# Refining a minibinder against a barstar family protein

The target is a barstar family protein from an unclassified Cellulosilyticum, possibly a single domain of it: MEVKLIKGAVDHSVYNQFNLYKGCDLFNHFCLGVNIEDFLATVNILWPDMIQVGEYVFLVDLFEERGEEAIKAVRKLEEQFQGNKIEVEQWVNSWSVYDYFWDVNDGEYINRDSVLYDDEHMINNFCKIIKYFWEKRAKELFLDKKIVVEWGDEIMGELGLTLVMYQKRE

The starting binder is: MAEEILEKIEELMEEAAEEGLSDWKDDRYLRRARKFAERGNAEALEKVYERLLERYENKKAYREKLQ

Predicted structure:
Amino acid sequence: MEVKLIKGAVDHSVYNQFNLYKGCDLFNHFCLGVNIEDFLATVNILWPDMIQVGEYVFLVDLFEERGEEAIKAVRKLEEQFQGNKIEVEQWVNSWSVYDYFWDVNDGEYINRDSVLYDDEHMINNFCKIIKYFWEKRAKELFLDKKIVVEWGDEIMGELGLTLVMYQKRE
Amino acid sequence: MAEEILEKIEELMEEAAEEGLSDWKDDRYLRRARKFAERGNAEALEKVYERLLERYENKKAYREKLQ
Repeated sequence: MEVKLIKGAVDHSVYNQFNLYKGCDLFNHFCLGVNIEDFLATVNILWPDMIQVGEYVFLVDLFEERGEEAIKAVRKLEEQFQGNKIEVEQWVNSWSVYDYFWDVNDGEYINRDSVLYDDEHMINNFCKIIKYFWEKRAKELFLDKKIVVEWGDEIMGELGLTLVMYQKRE
Repeated sequence: MAEEILEKIEELMEEAAEEGLSDWKDDRYLRRARKFAERGNAEALEKVYERLLERYENKKAYREKLQ
């Protein structure tokens, strides 16, 4: 009889860096600290709605135009990027990583109270997880397309480290 | 106070739209700002304003490099 540990999406060394809720284990950190609405909102980020406009694929959270207005928006972007379809997708499907985690002082609450937001290793793991889920989601939806997720600085004029999703075309 | 900051945010977004620096993604910042204004949270509104200003300055610089 063989026992085999099969790893999940996150490298377990990442969890060792967490300041777990009241010193609990990882499972209890979730059970004691996470509201159901926060969990379901996270699923929307990891497994998002996508919209197809012609051959373009956009993240719904980053593209809210519908019907004829969606077509007009795309044609305007095509004109802006001189017909470069990759750049159209990159312009729409880009979002600054730190805009997922706002540094907001809401009275006595500070949204960024974890030192891990300043940890480059932690932030890179966040990006890797987004890449994993979005590419898997896109592959399930669009078997005939090569949709990739990347991140870096200096993407489409977004501030700082930025995630981008676009379709490779060859 | 909070309403005044919200007005500054809306003016900034109008200026950015006139320069072709805005798109539908900016509505996420506006919706956020409107909620902070309803709560009277001037400090959070200042952070939205500062973030948008930084964002539009960066977008403008990016466009100039493309030209």

All structures and binding effects here are predicted by computation, and none is measured in a laboratory.

1. What do R28N and Y29R do to the starting binder, our first reference? Arg28 forms salt bridges with target Asp61 and Glu64, while Tyr29 lies against target Trp95 and Trp102 and hydrogen-bonds to Asp99. The modelled interface deteriorates. Arg29 pairs with Asp99, but Asn28 only grazes Trp102 and the binder shifts. Lost charge pairs and lost aromatic packing could both contribute.

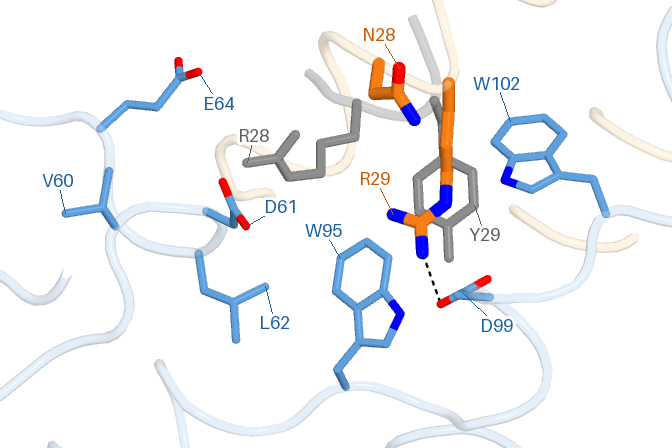
R28N and Y29R near target Asp61, Glu64, Trp95, Asp99 and Trp102, with old side chains gray, new ones orange and target residues blue. Here and below, any dashes link polar atoms that lie close in one sampled model; some don't hold up in repeat predictions, and the text doesn't count them.

2. How does N58F fare? Binder Asn58 touches target Leu159 and hydrogen-bonds to the backbone of Gly157 and Glu158. With this replacement, the modelled interface deteriorates. Phenylalanine keeps the leucine contact but cannot make those hydrogen bonds, which probably explains the loss.

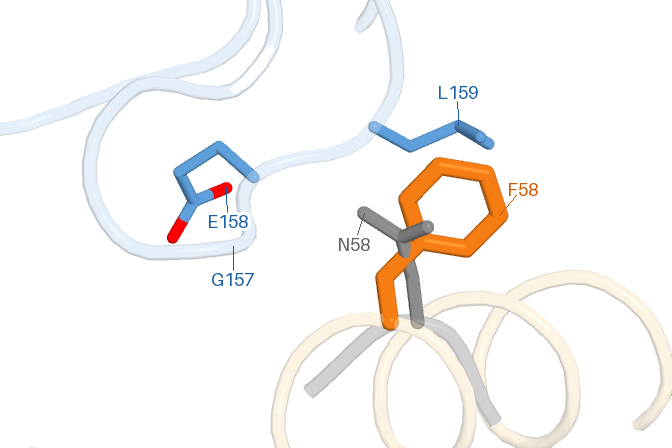
N58F beside target Gly157, Glu158 and Leu159.

3. Can R32F and R55Y put rings in place of arginines? Binder Arg32 rests on target Trp102, and Arg55 contacts Leu159 and forms a salt bridge with Glu158. The pair makes the modelled interface deteriorate. Phe32 reaches Val104 as well, but Tyr55 offers Glu158 only a neutral hydrogen bond, and binder Arg28 loses its salt bridge to Asp61. Neither replacement can be blamed alone.

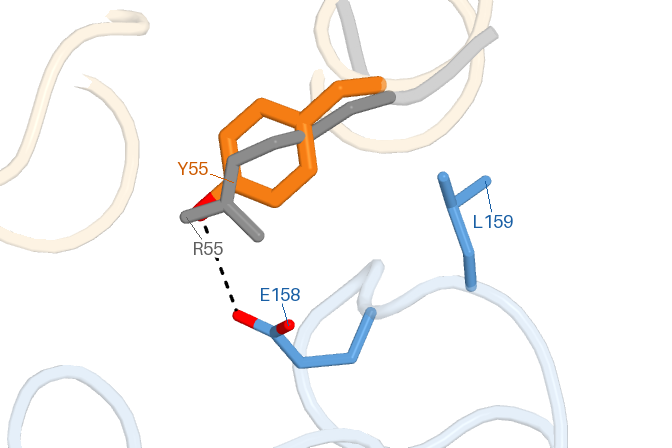
R55Y beside target Glu158 and Leu159.

4. What about smaller residues, R32V and R55S, for the same arginines on target Trp102 and Glu158? Again the modelled interface deteriorates. Val32 touches Trp102 and Val104, Ser55 keeps only Leu159, and the binder shifts. Both designs give up the salt bridge to Glu158, a plausible shared cause, though position 32 changes in both too.

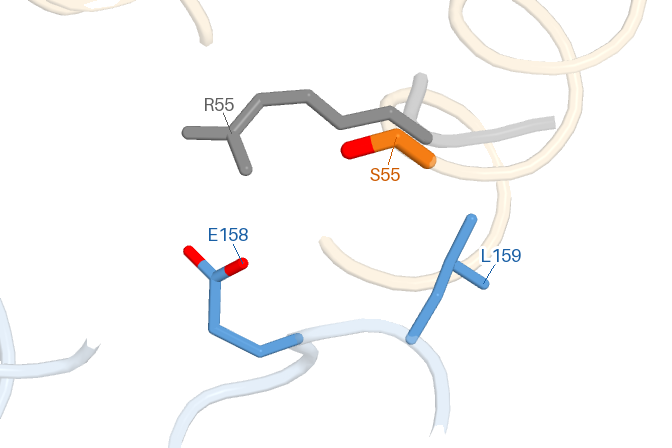
R55S beside target Glu158 and Leu159.

5. Does R63M matter, given that Arg63 in the binder's third helix has no stable contact with the target? The modelled interface improves, and this design becomes the reference. Met63 settles against target Gln80, Phe81 and Trp91, and binder Leu66 also meets Phe81. A flexible, nonpolar side chain likely suits this aromatic patch better than a charged one.

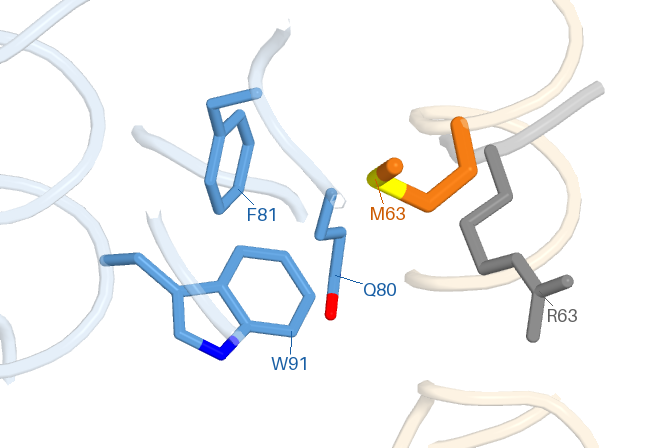
R63M with target Gln80, Phe81 and Trp91.

6. What happens with K25E and M63Q together? Binder Lys25 packs against target Leu62 and Trp95, hydrogen-bonds to Ser94 and the Trp91 backbone, and pairs with Glu158; Met63 covers the Phe81 patch. The modelled interface deteriorates sharply. Glu25 puts negative charge near target Asp99 and Glu158, while Gln63 merely brushes Gln80 and Trp91. Repulsion and lost packing may both count.

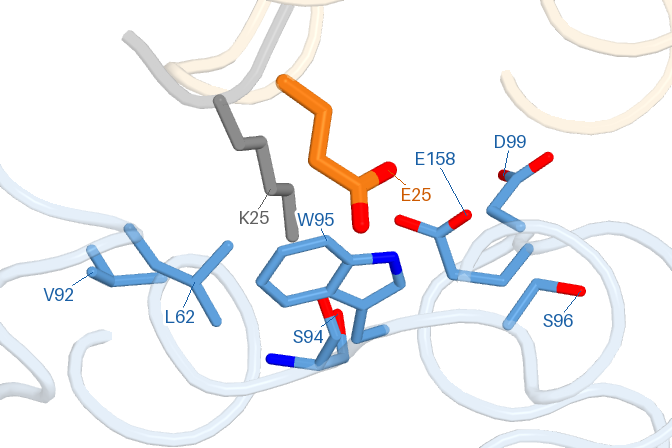
K25E among target Leu62, Ser94, Trp95, Asp99 and Glu158.

7. Is there room for D23Y in the binder loop, where Asp23 hydrogen-bonds to target Trp91? The modelled interface is essentially unchanged, so the reference stays. Tyr23 lies against Leu77 and Trp91 and hydrogen-bonds to Gln80, but binder Arg28 loses touch with Trp95. Gains and losses may simply cancel.

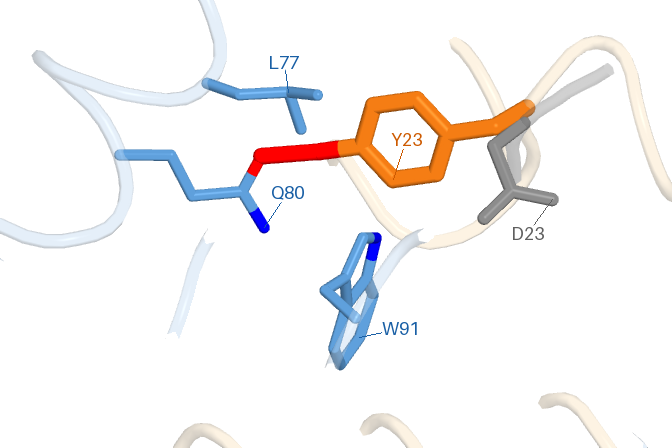
D23Y near target Leu77, Gln80 and Trp91.

8. What comes of D27N, at a binder aspartate close to the likewise negative target Glu64? Here the modelled interface improves, and the replacement is carried forward. Asn27 hydrogen-bonds to Glu64. The amide keeps roughly the same shape while apparently turning a repulsion into an attraction.

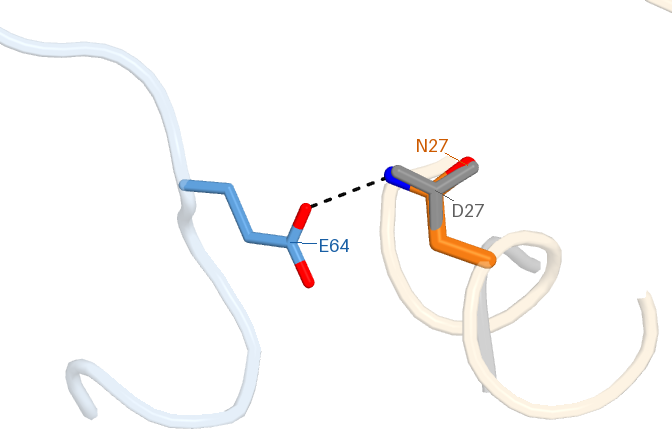
D27N beside target Glu64.

9. How does the binder loop respond to W24D? Trp24 spreads across target Phe63, Glu64, Glu65, Ala73, Leu77 and Val92. The modelled interface improves, giving a new reference. Asp24 touches fewer residues but hydrogen-bonds to the backbone of Glu64 and Glu65. Those bonds may help, although with less packing and a like charge near Glu65, the contacts do not fully explain the gain.

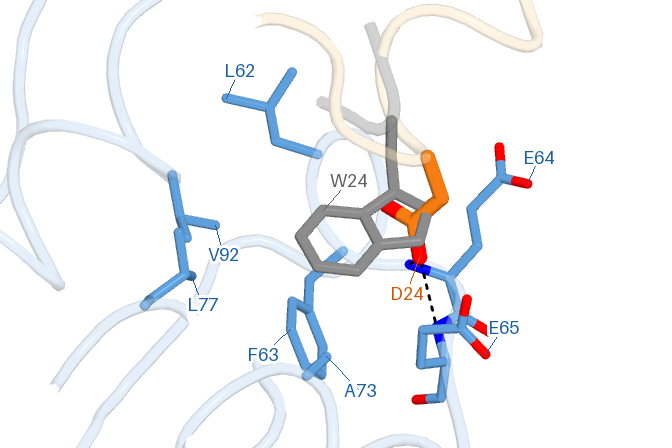
W24D with target Phe63, Glu64, Glu65, Ala73, Leu77 and Val92.

10. What does K25E do on its own? In this reference, binder Lys25 pairs with target Glu158 and hydrogen-bonds to the backbone of Trp91, Val92 and Ser94. The result is a large deterioration of the modelled interface. Glu25 loses these interactions and sits near Asp99 and Glu158. The charge reversal is thus costly even with Met63 intact, probably because this site is acidic and its backbone oxygens need a hydrogen-bond donor.

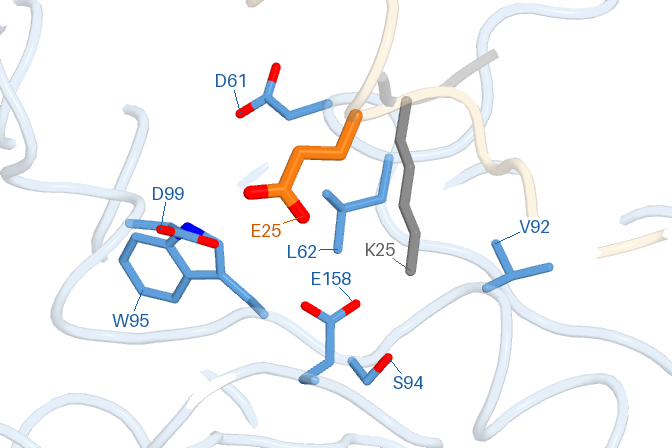
K25E among target Val92, Ser94, Trp95, Asp99 and Glu158.

11. Does R28I make a difference, now that binder Arg28 only skims target Asp61 and Leu62? The modelled interface holds steady, and the replacement is not kept. Ile28 packs against Trp95, while binder Arg39 loses a salt bridge to Glu108. Arginine seems dispensable at position 28 in this setting.

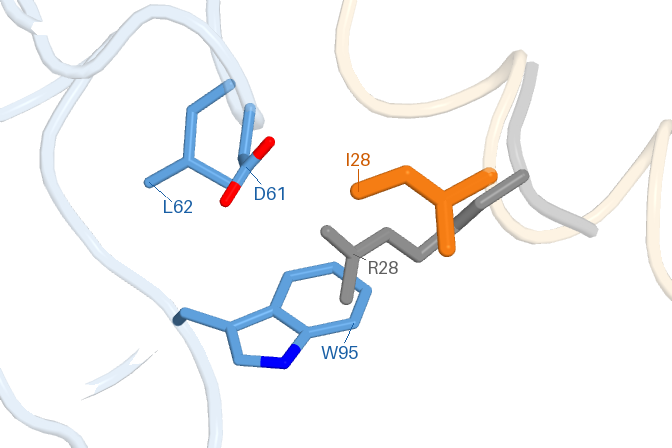
R28I near target Asp61, Leu62 and Trp95.

12. And F36I, where the binder's phenylalanine leans on target Tyr109? Little changes in the modelled interface, and Phe36 stays. Ile36 makes only glancing contact with Val104 and Gly107, suggesting that the ring contributes little.

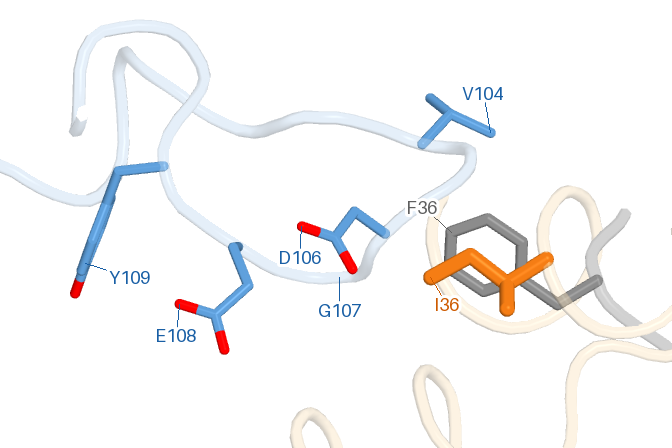
F36I near target Val104, Gly107 and Tyr109.

13. What follows from combining D23M and E43K? Binder Asp23 hydrogen-bonds to target Trp91, while Glu43 has no lasting target contact. The modelled interface improves, and both replacements join the reference. Neither new side chain holds a contact, but binder Leu21 now packs against Trp91, and Ser22 meets Leu77 and Gln80. Asp24 loses its bond to the Glu64 backbone. A reseated loop or a more positive binder could be responsible; this design cannot separate them.

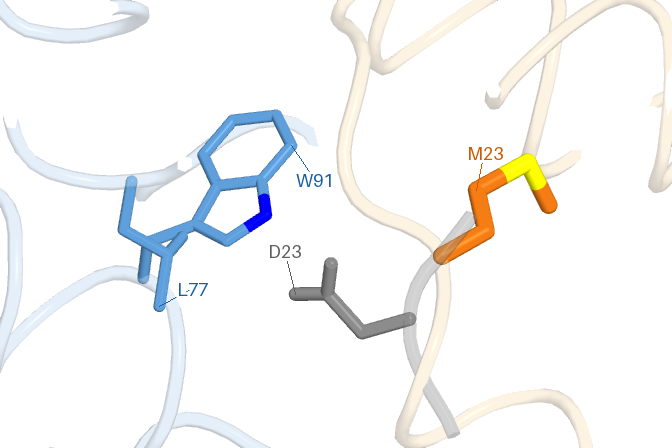
D23M near target Leu77 and Trp91.

14. How much does the extra methyl group of S22T matter? Binder Ser22 touches target Leu77, and its backbone hydrogen-bonds to Gln80 and Trp91. The modelled interface deteriorates greatly. Thr22 makes no persistent contact, and binder Leu21 leaves Trp91 as Met23 moves onto it. The branched side chain probably disfavors the loop shape that serine allows.

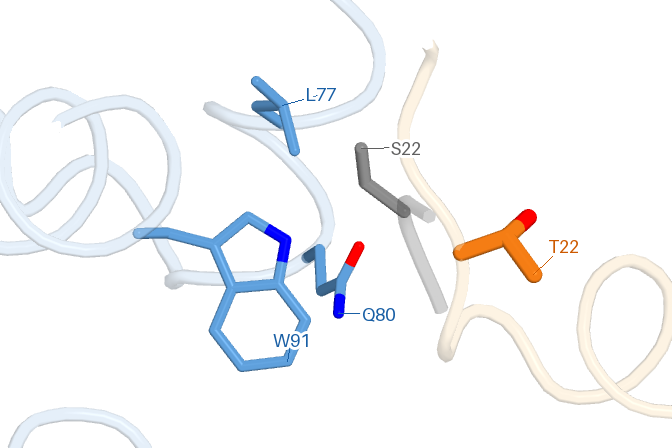
S22T near target Leu77, Gln80 and Trp91.

15. Can K25R substitute one positive residue for another? Binder Lys25 lies against target Leu62 and Trp95, bonds to Ser94 and pairs with Glu158. The modelled interface deteriorates. Arg25 retains the salt bridge and bonds to the target backbone, but loses the Trp95 packing and the Ser94 side-chain bond. The site appears to select for lysine's shape as well as its charge.

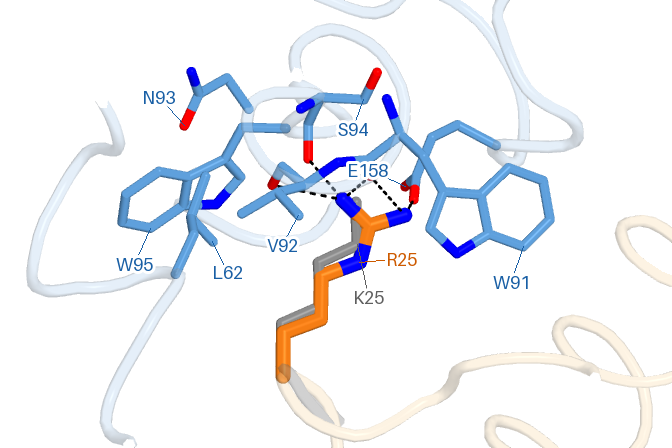
K25R among target Leu62, Trp91, Ser94, Trp95 and Glu158.

16. What is the effect of L66V, which shortens a leucine near the binder's end that touches target Phe81? The modelled interface stays about level, and the reference is retained. Val66 no longer contacts the target reliably, so this peripheral packing seems to matter little.

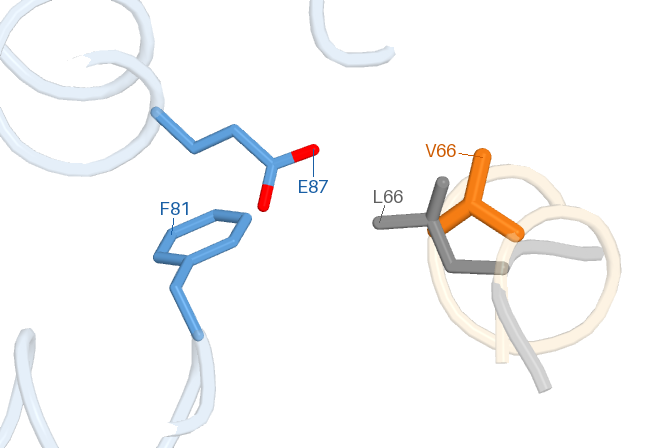
L66V near target Phe81 and Glu87.

17. How do two aromatic replacements, K25F and L66Y, perform? Binder Lys25 bonds to target Ser94 and Glu158, and Leu66 rests on Phe81. Together they make the modelled interface deteriorate severely. Tyr66 adds hydrogen bonds to Glu87 and the Phe81 backbone, but Phe25 keeps only Leu62. Given the earlier results at position 25, losing lysine is the likelier cause, though Tyr66 is not tested alone.

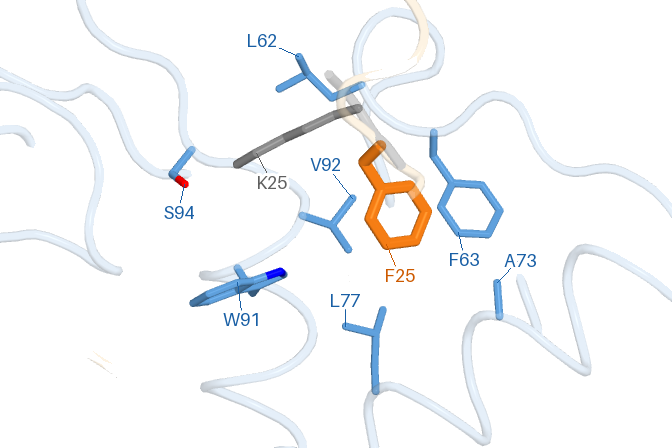
K25F among target Leu62, Trp91, Val92 and Ser94.

18. Where do Y29H and R51A lead? Binder Tyr29 and Arg51 both bond to target Asp99 and pack against Trp102, with Arg51 also reaching Tyr98 and Leu159. The modelled interface deteriorates by a wide margin. His29 retains only Trp95, and Ala51 scarcely reaches Trp102 or Leu159. Asp99 loses both partners and Trp102 loses cover, a likely cost that cannot be divided between the replacements.

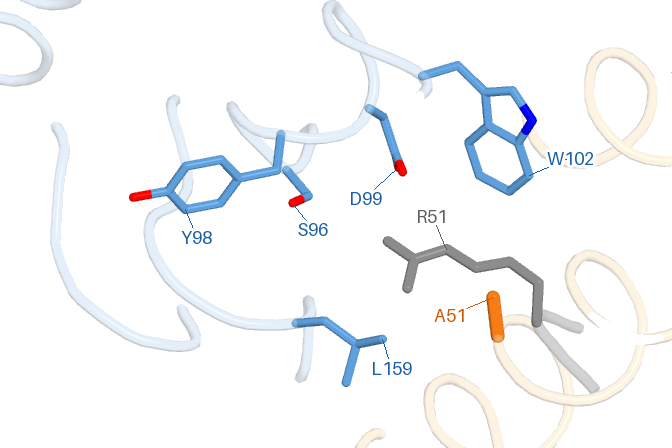
R51A near target Tyr98, Asp99, Trp102 and Leu159.

19. Does a longer side chain, A44M, change things where binder Ala44 just grazes target Val104? The modelled interface remains much the same, and the replacement is left out. Met44 packs against Val104 and Asp106, but extra contact at this edge apparently adds little.

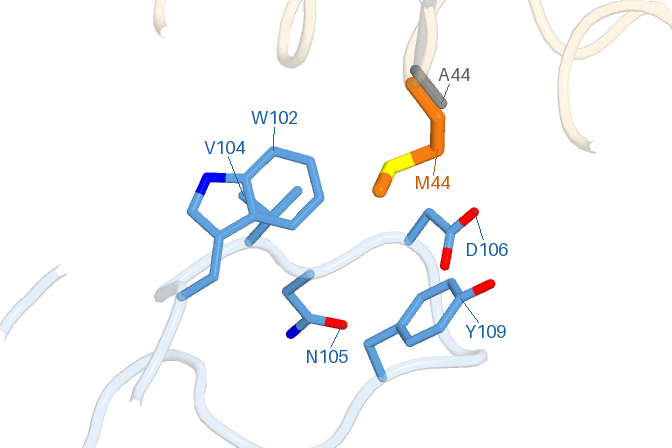
A44M beside target Val104 and Asp106.

The best design overall is design 13, carrying D23M, W24D, D27N, E43K and R63M. Its modelled interface is greatly improved over the start and is predicted with confidence.

Its sequence is: MAEEILEKIEELMEEAAEEGLSMDKDNRYLRRARKFAERGNAKALEKVYERLLERYENKKAYMEKLQ

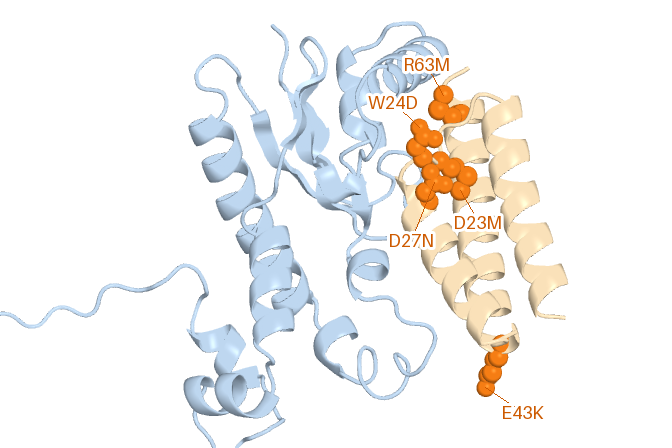
The final complex, with the target pale blue, the binder pale orange and side chains that differ from the start as orange spheres.

The predictions favor a binder that answers this target's acidic residues with well-placed positive side chains while covering its aromatic ones. The clearest case is binder Lys25, which pairs with target Glu158, packs against Trp95 and bonds to Ser94. Binder Tyr29, Arg51 and Arg55 serve target Asp99, Trp102 and Glu158, although their evidence comes only from paired replacements.

Around this center, the models prefer binder Asn58 as a polar partner for the target backbone at Gly157, nonpolar Met63 against target Phe81 and Trp91, and neutral Asn27 over aspartate near target Glu64. In the binder loop, they favor a small, unbranched Ser22 and aspartate over tryptophan at position 24.

The predictions argue against replacing Lys25, even with arginine, against threonine at position 22, and against trading polar bonds for a ring at position 58. Binder positions 28, 36, 44 and 66 tolerate the single replacements tried, but none of those brings a predicted gain.